# Shaping an antibody Fv against a DUF3791 domain-containing protein

A surface rich in charged side chains poses a chemical problem: its polar groups are already well served by water, while its nonpolar atoms are scattered among them. Such is the site considered here, formed by helices and adjoining loops of a DUF3791 domain-containing protein from Lentisphaerota. All structures and outcomes below come from computation, and none has been measured.

Target sequence: MEKKTESEEKLLFTSFCIEEYKAQHGLTGEDVVKLFEKYGVTDYLMAGFDVLHTLGRKMILADIDKFIETRRRKK

Starting Fv: VH: QVQLKESGPGLVQPSQTLSLTCTVSGFSLTESDVNWVRQATGRGLEWMGGVQYDGSTDYNSALKSRLTITRDTSKSQVFLKMHSLQSEDTATYYCARNDTSFWLLQNTLDAWGQGTTVTVSS VL: DIQMTQSPASLSASLGETVTIECRASEDIDDLLAWYQQKPGKSPQLLIYNTFLHGTGVPSRFSGSGSGTQYSLKINSLQSEDVASYFCQHSYTDVLTFGGGTKLELK

Computed backbone of the complex, before any changes:
């Protein structure tokens, strides 16, 4: 049985965040993916995996909301 | 289930005051904004004003001098009072909710009442 | 105030066609744009917000796009229940402004 790679663990974490964010805000999965791509959330989650995956559900979803909000205001 | 329902007189004479009530259910007025929007027959939508979750109000500058929006949170009601009606005020009047729980929905109208038609006869 | 200019004012199309409705803001609204659908004799309903996010229960054949001052609503595979008026609205400030509307009819 082959161990999961770090890349596989990061993808699973990102998928978890998409599903939880989708459920929290009543969005479709496709809309969440577009939103995350637009504001660079996927890259943020993968780059910060070591710390972010240790957060509770409420904390990570609130962190994602704040991350997007901050990028929007850079106009 | 979120619902909004407008009520008030259907026929008003010129120069009189319009009083409308929006009765809401399925959400608290302390957790959402409620706005009034009107539409003359076959025309576009005109935002009139609204009351925010914290009780503060905003008005369309063109209507502000004769328009007052208030609420009673314990009765789940929002009120519109507009003075000095003229024929151009003939329209369907809607109340609509802005859900404040998701920041990307800010200043959008995610739930609407069925509307009430007001005719100002000359 | 931010003015919203919508085109076309009316549109006729056949079932199964793809149609596009345009909306232009008088200044950059940072993708904070919503679309509403109003079927004949009914109240408006939220269709799209934040340029591309779908309102509850909105079919995927509706899609929104744009940035800055220029935005579009696209309806793929037009169906009879899509006969309606469509309005854009910026959500960028607390003073809400709507486009003039587009009346969509079947040929």
């Amino acid at each position: 049985m082959e161990k999961k790679t770090e890349s596989e663990e990061k993808l699973l974490f990102t998928s978890f965040c998409i599903e939880e964010y989708k459920a929290q805000h009543g969005l479709t999965g496709e809309d969440v993916v577009k939103l995350f791509e637009k504001y660079g959330v996927t890259d943020y989650l993968m780059a910060g995996f070591d710390v972010l995956h240790t957060l509770g559900r409420k904390m990570i979803l609130a962190d994602i909301d704040k991350f997007i909000e901050t990028r929007r205001r850079k106009k | 289930q979120v619902q909004l329902k407008e009520s008030g007189p259907g026929l008003v004479q010129p120069s009189q005051t319009l009083s409308l009530t929006c009765t809401v259910s399925g959400f608290s007025l302390t957790e959402s904004d409620v706005n009034w929007v009107r539409q003359a027959t076959g025309r576009g939508l005109e935002w009139m004003g609204g009351v925010q979750y914290d009780g503060s109000t905003d008005y369309n500058s063109a209507l502000k001098s004769r328009l007052t929006i208030t609420r009673d949170t314990s009765k789940s009601q929002v009120f519109l009072k507009m003075h000095s009606l003229q024929s151009e005020d003939t329209a369907t009047y809607y109340c609509a909710r802005n859900d404040t729980s998701f920041w990307l929905l800010q200043n959008t109208l995610d739930a609407w009442g069925q509307g009430t038609t007001v005719t100002v006869s000359s | 105030d931010i003015q919203m200019t919508q085109s076309p004012a009316s549109l006729s199309a056949s079932l199964g066609e793809t149609v596009t409705i345009e909306c232009r803001a008088s200044e950059d609204i940072d993708d904070l744009l919503a679309w509403y659908q109003q079927k004949p004799g009914k109240s408006p309903q939220l269709l799209i917000y934040n340029t591309f996010l779908h309102g509850t229960g909105v079919p995927s054949r509706f899609s929104g796009s744009g940035s800055g001052t220029q935005y579009s609503l696209k309806i793929n595979s037009l169906q009879s229940e899509d006969v309606a008026s469509y309005f854009c609205q910026h959500s960028y400030t607390d003073v809400l402004t709507f486009g003039g509307g587009t009346k969509l009819e079947l040929k």

Numbering is sequential along each chain. Binder residues carry the prefix VH or VL, and unprefixed residues belong to the target. Each variant is built on, and compared with, the best design so far, called the incumbent.

## 1. VH Asn107Tyr

The swap VH Asn107Tyr replaces a CDR-H3 residue with no stable target contact. Relative to the starting design, the variant is predicted to bind about the same and is not kept. The tyrosine also finds no partner, which may explain the tie.

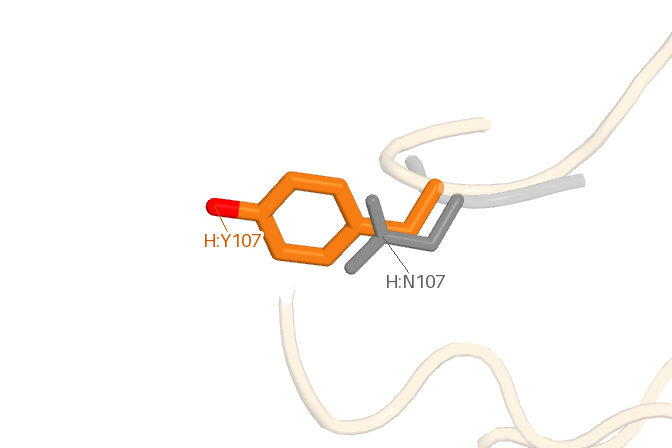
VH Asn107Tyr, with no target residue near enough to draw; close-ups show old side chains in gray, new ones in orange and target residues in blue. Only one of the repeated predictions is pictured each time, with dashes for its possible hydrogen bonds; the discussion ignores those that don't recur across predictions.

## 2. VH Phe102Asn and VH Asn107Tyr

VH Asn107Tyr now accompanies VH Phe102Asn, which removes a CDR-H3 ring lying against His25 and Leu27. Predicted binding is better than the incumbent's, and both swaps are kept.

VH Asn102 hydrogen-bonds to His25, VH Trp103 gains a bond to Asp65, and VH Leu104 reaches Tyr21 and His25, although VL Asp30 and VL Asn50 lose bonds to Arg72. Since the tyrosine alone was neutral, the asparagine is the likely cause, perhaps because a small amide pairs with histidine and lets the loop settle.

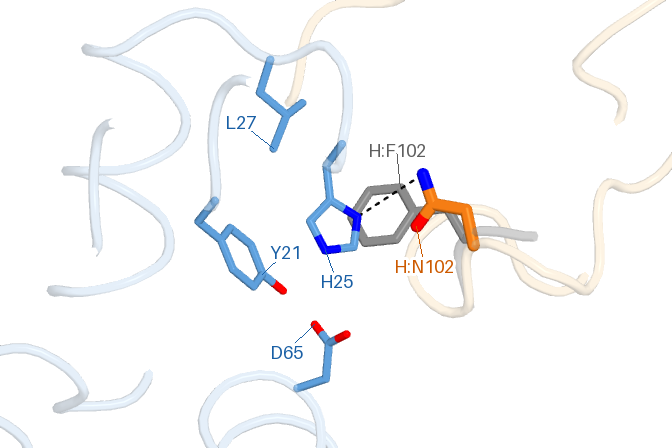
VH Phe102Asn with target Tyr21, His25, Leu27 and Asp65.

## 3. VH Leu104Ile and VL Phe52Met

VH Leu104 rests against Tyr21, His25 and Leu35, and VL Phe52, in CDR-L2, against Lys34, Leu35 and Lys38. With VH Leu104Ile and VL Phe52Met, the binder is predicted to underperform the incumbent badly, and both are dropped. No reliable complex emerges. Both swaps remain nonpolar, so shape may matter, but their effects cannot be separated.

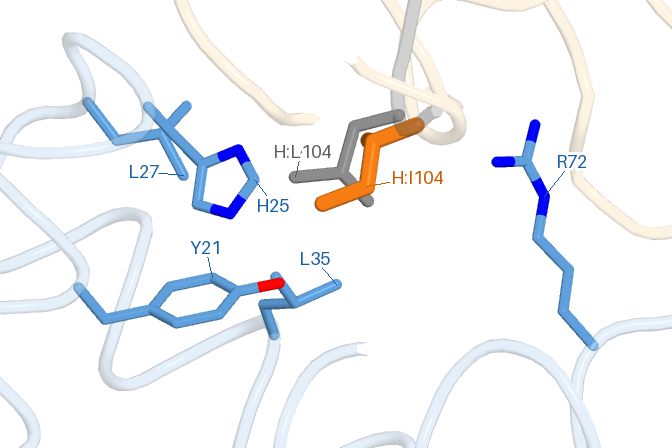
VH Leu104Ile with target Tyr21, His25, Leu27, Leu35 and Arg72.

## 4. VL Gly55Lys

VL Gly55Lys adds a long cationic side chain at a CDR-L2 position with no lasting target contact. Relative to the incumbent, the variant is predicted to bind better and takes its place. The lysine finds no steady partner, but neighbouring VL Thr56 gains a hydrogen bond to the Gly26 backbone. Replacing a flexible glycine may help position the loop.

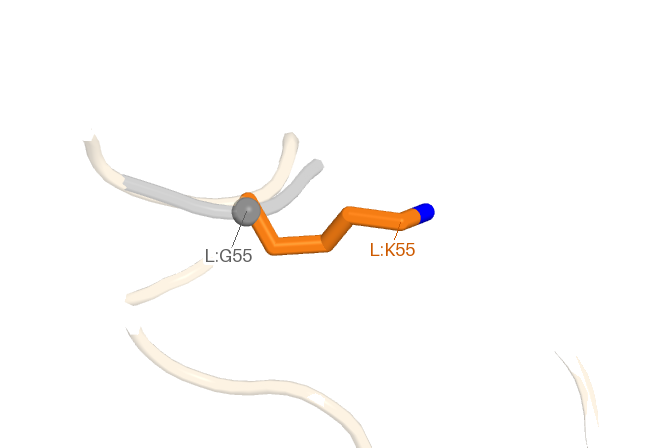
VL Gly55Lys, with no target residue near enough to draw.

## 5. VH Leu104Ile and VL Leu53Asn

VH Leu104Ile alters a leucine touching His25, and VL Leu53Asn one touching Leu27 and Asp31. Predicted binding is far worse than the incumbent's, so neither is kept. The binder cannot be placed with confidence. Isoleucine's branching near the backbone may fit poorly, or asparagine may be too polar for Leu27.

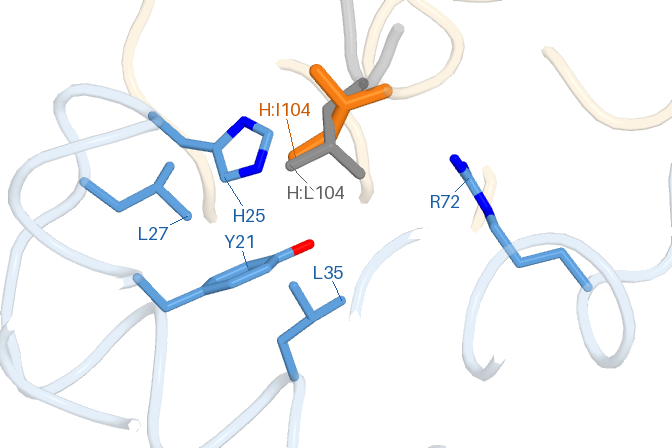
VH Leu104Ile with target Tyr21, His25, Leu27, Leu35 and Arg72.

## 6. VH Trp103Val and VL Asp30Gly

VH Trp103, in CDR-H3, bonds to Asp65 and spans Ile68, Glu69 and Arg72, while VL Asp30, in CDR-L1, only grazes Arg72, Arg73 and Lys74. With VH Trp103Val and VL Asp30Gly, the binder is predicted to outperform the incumbent, and both go forward.

The valine meets Asp65 and Glu69 and bonds through its backbone to Arg72; the glycine merely brushes Tyr39 and Arg72. VH Asn102 nestles against His25, VH Gln106 bonds to Arg73, and VH Tyr107 now lies against that arginine. Shedding bulk may let CDR-H3 reseat, though neither swap is tested alone.

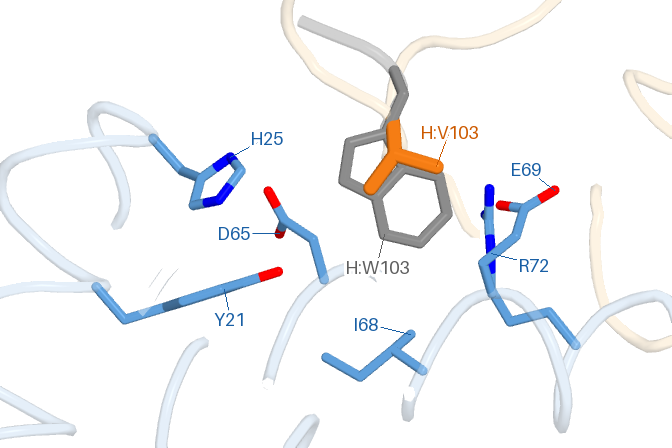
VH Trp103Val with target Tyr21, His25, Asp65, Ile68, Glu69 and Arg72.

## 7. VH Gln106His and VL His54Ile

VH Gln106His replaces a hydrogen-bond partner of Arg73, and VL His54Ile a residue holding Asp31 by both backbone and side chain. Relative to the incumbent, the variant is predicted to bind far worse and is discarded. VH His106 makes no stable contact, and VL Ile54 scarcely reaches Asp31. Losing polar anchors on both chains is the likely reason.

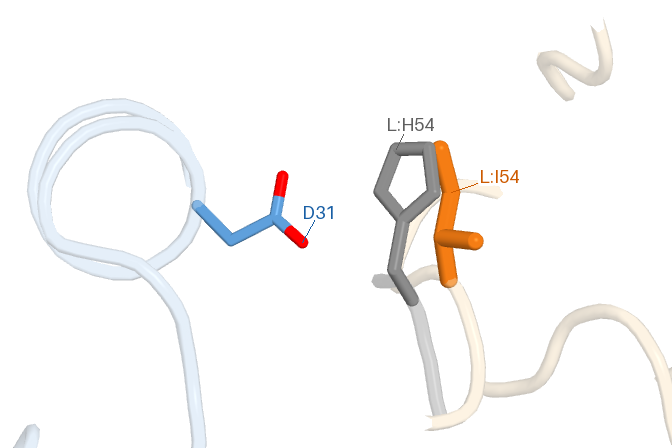
VL His54Ile with target Asp31.

## 8. VH Asn102Asp and VL Leu53Asp

VH Asn102Asp puts a carboxylate at the His25 contact, and VL Leu53Asp puts another where leucine meets Leu27, Asp31 and Leu35. Predicted binding falls far below the incumbent's, and both are rejected. No dependable pose is found. Burying an acid among leucines and beside Asp31 is plausibly costly, though the VH swap may contribute.

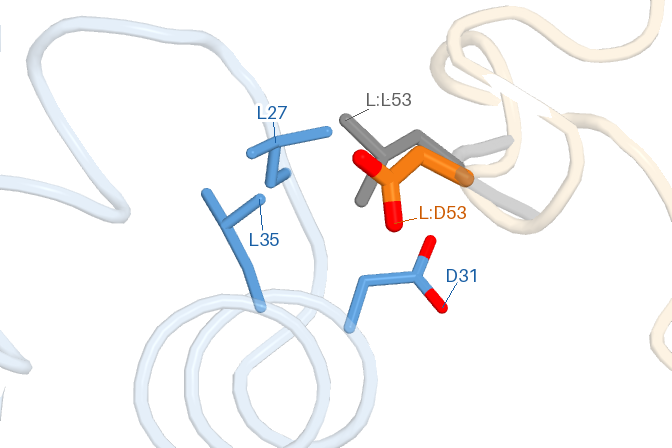
VL Leu53Asp, overlaid on the earlier design's pose, with target Leu27, Asp31 and Leu35.

## 9. VH Ser56Asp and VL Gly30Asp

VH Ser56Asp changes a CDR-H2 residue without steady target contact, while VL Gly30Asp restores the original acid where glycine skims Tyr39 and Arg72. The binder is predicted to outperform the incumbent, and both swaps are retained.

VL Asp30 now bonds to the Arg73 backbone, and VH Gln106 and VL Tyr92 close against that arginine. VH Asp56 has no steady partner. The contacts point to VL Asp30, although added negative charge from either swap could suit this basic tail.

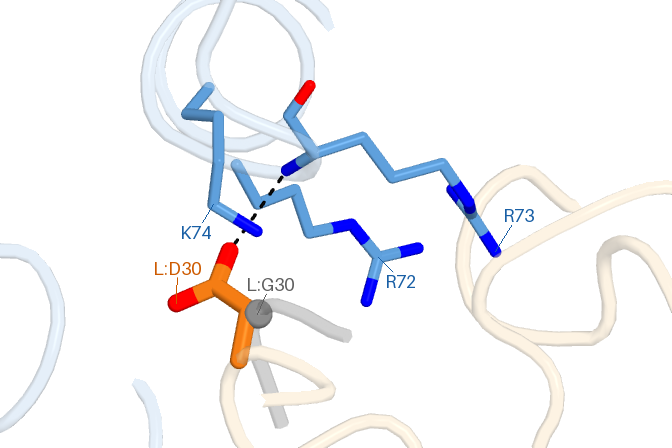
VL Gly30Asp with target Arg72, Arg73 and Lys74.

## 10. VH Tyr107Arg

VH Tyr107Arg replaces the ring lying against Arg73. Relative to the incumbent, the variant is predicted to bind worse and is set aside. The new arginine makes no lasting contact, and VH Gln106, VL Leu32 and VL Ser91 each lose an interaction with Arg73. Like charges probably repel, loosening the surrounding pocket.

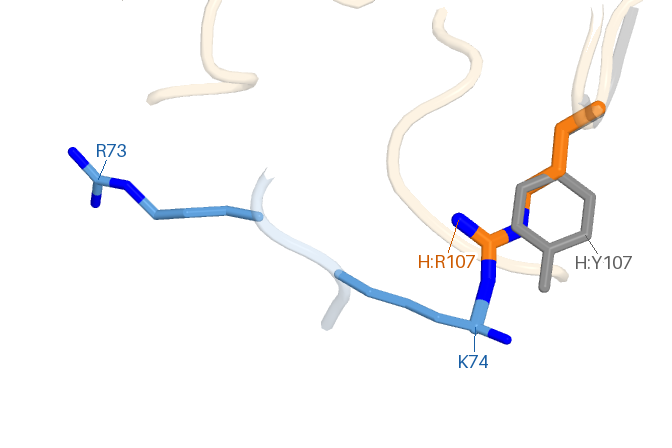
VH Tyr107Arg with target Arg73 and Lys74.

## 11. VL Phe52Lys and VL Leu53Thr

VL Phe52Lys and VL Leu53Thr replace adjacent residues that together cover Leu27, Asp31, Lys34, Leu35 and Lys38. Predicted binding is much worse than the incumbent's, and neither is kept. The modelled complex is unreliable. Plausibly, the pair strips away nonpolar cover while bringing a positive charge toward the target's lysines.

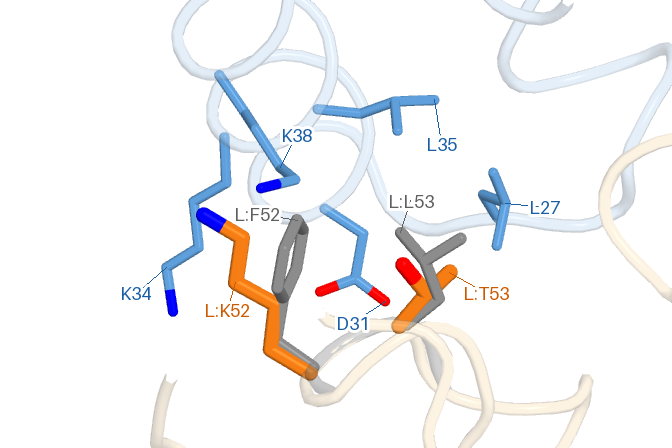
VL Phe52Lys and VL Leu53Thr, overlaid on the earlier design's pose, with target Leu27, Asp31, Lys34, Leu35 and Lys38.

## 12. VL Leu53Tyr and VL Thr56Asp

VL Leu53Tyr enlarges the residue facing Leu27, Asp31 and Leu35, and VL Thr56Asp replaces the hydrogen-bond partner of Gly26. The binder is predicted to underperform the incumbent by a wide margin, so both are dropped.

The tyrosine misses Leu35, and the aspartate loses Gly26. VH Leu104 leaves Tyr21 and VH Gln106 leaves Arg73, although VL Asp30 gains a salt bridge to Lys38. An oversized ring or the lost bond may shift the whole interface.

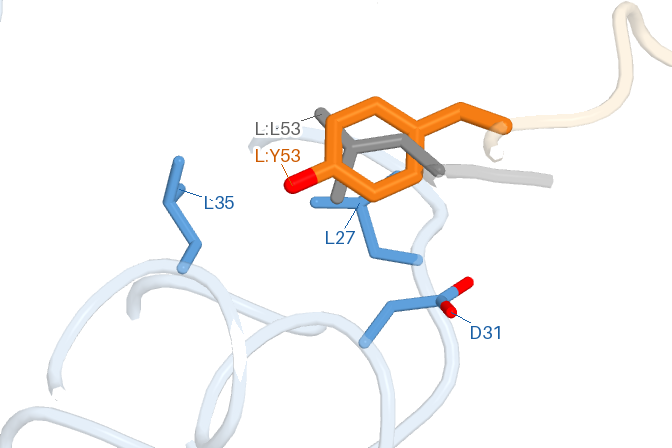
VL Leu53Tyr with target Leu27, Asp31 and Leu35.

## 13. VH Val103Ile and VH Gln106Asp

VH Val103Ile extends the residue touching Asp65, Glu69 and Arg72, and VH Gln106Asp changes a partner of Arg73. Relative to the incumbent, the variant is predicted to bind about the same and is not adopted. The isoleucine touches Asp65 and Ile68 but lacks the backbone bond to Arg72. The aspartate forms a salt bridge with Arg73 yet sits near the like-charged Glu69, so gains and losses may cancel.

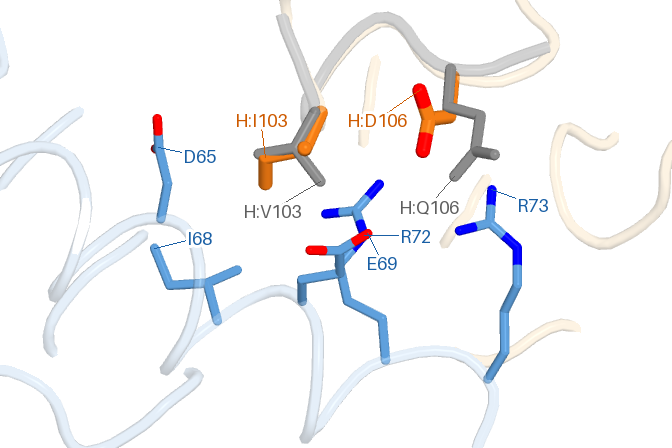
VH Val103Ile and VH Gln106Asp with target Asp65, Ile68, Glu69, Arg72 and Arg73.

## 14. VH Tyr107Leu and VL Phe52Tyr

VH Tyr107Leu replaces the ring beside Arg73, and VL Phe52Tyr adds a hydroxyl to the ring against Lys34, Leu35 and Lys38. Predicted binding is far worse than the incumbent's, and both are discarded.

The leucine still touches Arg73. VL Tyr52 bonds to the Leu35 backbone but keeps close packing only with Lys34. New salt bridges appear, while VH Gln106 and VL Asp30 lose bonds to Arg73, and VL His54 loses its backbone bond to Asp31. The hydroxyl may displace the ring.

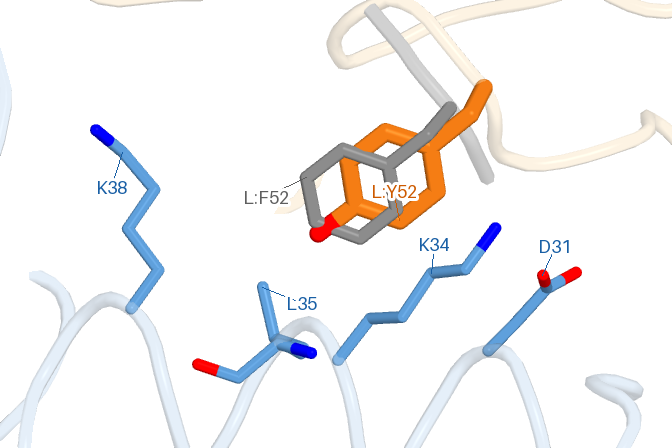
VL Phe52Tyr with target Asp31, Lys34, Leu35 and Lys38.

## 15. VL Phe52Tyr and VL Tyr92Gly

VL Phe52Tyr, again at the Lys34, Leu35 and Lys38 contact, joins VL Tyr92Gly, which removes a CDR-L3 ring from a residue that flanks and bonds to Arg73. The binder is predicted to underperform the incumbent severely, and neither is kept.

VL Tyr52 repeats its altered contacts, the glycine hardly reaches Arg73, and VH Gln106 and VH Tyr107 release that arginine. The repetition casts suspicion on the hydroxyl, though opening the Arg73 pocket could be equally costly.

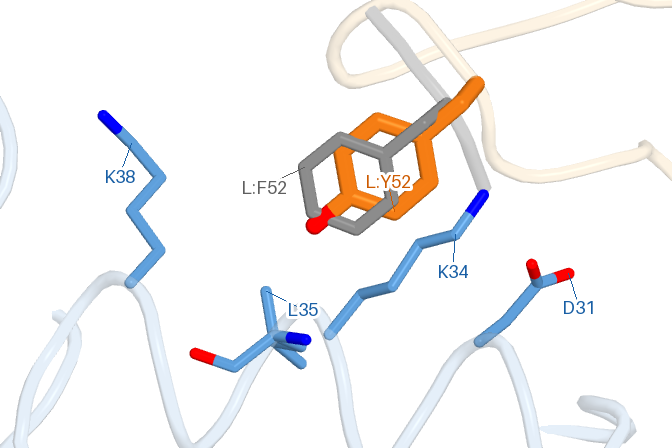
VL Phe52Tyr with target Asp31, Lys34, Leu35 and Lys38.

## 16. VL Asp28Glu and VL Tyr92Trp

VL Asp28Glu lengthens a CDR-L1 acid with no stable contact, and VL Tyr92Trp enlarges the ring beside Arg73. Relative to the incumbent, the variant is predicted to bind about equally, so the incumbent stays. The glutamate remains unpaired, while tryptophan preserves both the packing and the backbone bond to Arg73, suggesting that either ring serves. VL Asp30 trades Arg73 for a salt bridge with Lys38.

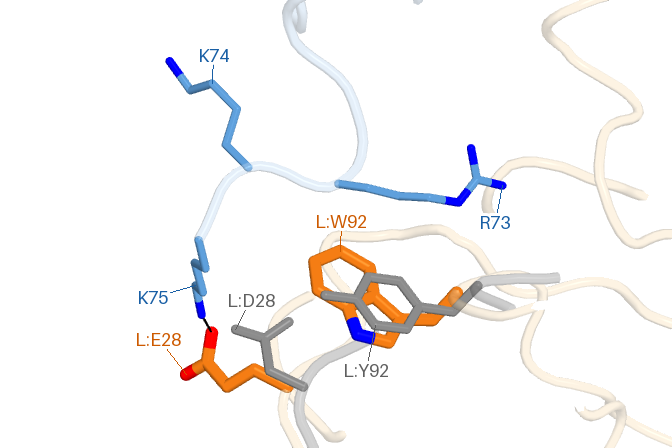
VL Tyr92Trp and VL Asp28Glu with target Arg73, Lys74 and Lys75.

## 17. VL Leu32Arg and VL Asn50His

VL Leu32Arg replaces a CDR-L1 leucine lying against Arg72 and Arg73, and VL Asn50His a CDR-L2 amide bonded to Arg72. Predicted binding is far worse than the incumbent's, and both are rejected.

The arginine bonds to the Arg72 backbone but brings like charges together, and the histidine bonds to Tyr39 instead of Arg72. VH Val103 loses Asp65, and VH Leu104 loses Tyr21 and His25. Repulsion or added bulk may be dislodging CDR-H3.

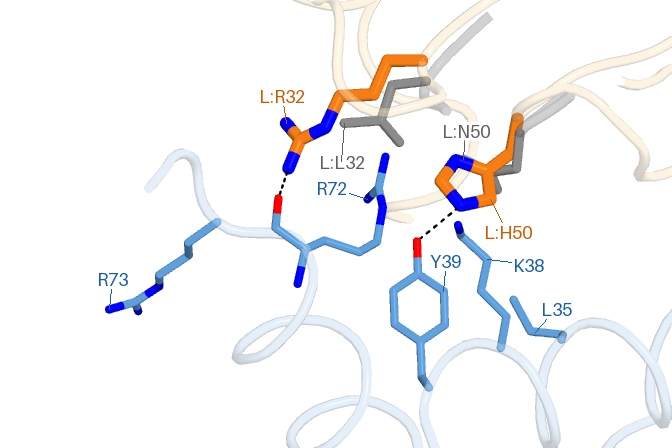
VL Leu32Arg and VL Asn50His with target Leu35, Lys38, Tyr39, Arg72 and Arg73.

## What the target asks of a binder

The best design is variant 9, which differs from the start by VH Ser56Asp, VH Phe102Asn, VH Trp103Val, VH Asn107Tyr and VL Gly55Lys. It is predicted to bind far better than the starting Fv, with a confidently modelled interface.

Final Fv: VH: QVQLKESGPGLVQPSQTLSLTCTVSGFSLTESDVNWVRQATGRGLEWMGGVQYDGDTDYNSALKSRLTITRDTSKSQVFLKMHSLQSEDTATYYCARNDTSNVLLQYTLDAWGQGTTVTVSS VL: DIQMTQSPASLSASLGETVTIECRASEDIDDLLAWYQQKPGKSPQLLIYNTFLHKTGVPSRFSGSGSGTQYSLKINSLQSEDVASYFCQHSYTDVLTFGGGTKLELK

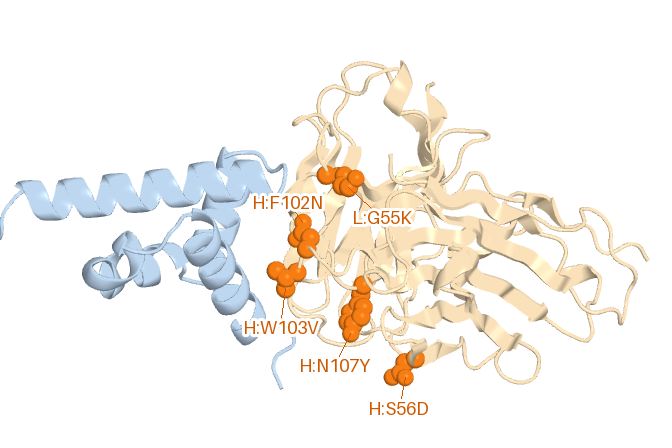
The final complex, with the target pale blue, the binder pale orange and side chains that differ from the start as orange spheres.

The predictions favor closely fitted nonpolar residues around Leu27 and Leu35: VH Leu104, VL Phe52 and VL Leu53. Every variant altering them fares far worse, although none is changed alone. Polar anchors surround this core, with VH Asn102 at His25, VL His54 at Asp31, VL Thr56 at Gly26, VL Asp31 at Lys38 and VL Asn50 at Arg72. Lysine is preferred to glycine at VL 55, and a compact aliphatic residue suits VH 103.

Around Arg73, the predictions favor rings at VH 107 and VL 92, leucine at VL 32, and polar partners at VH 106 and VL 30. They argue against placing positive charge beside the target's arginines and lysines, making the nonpolar core more polar, or giving up a close fit for an extra hydrogen bond or salt bridge.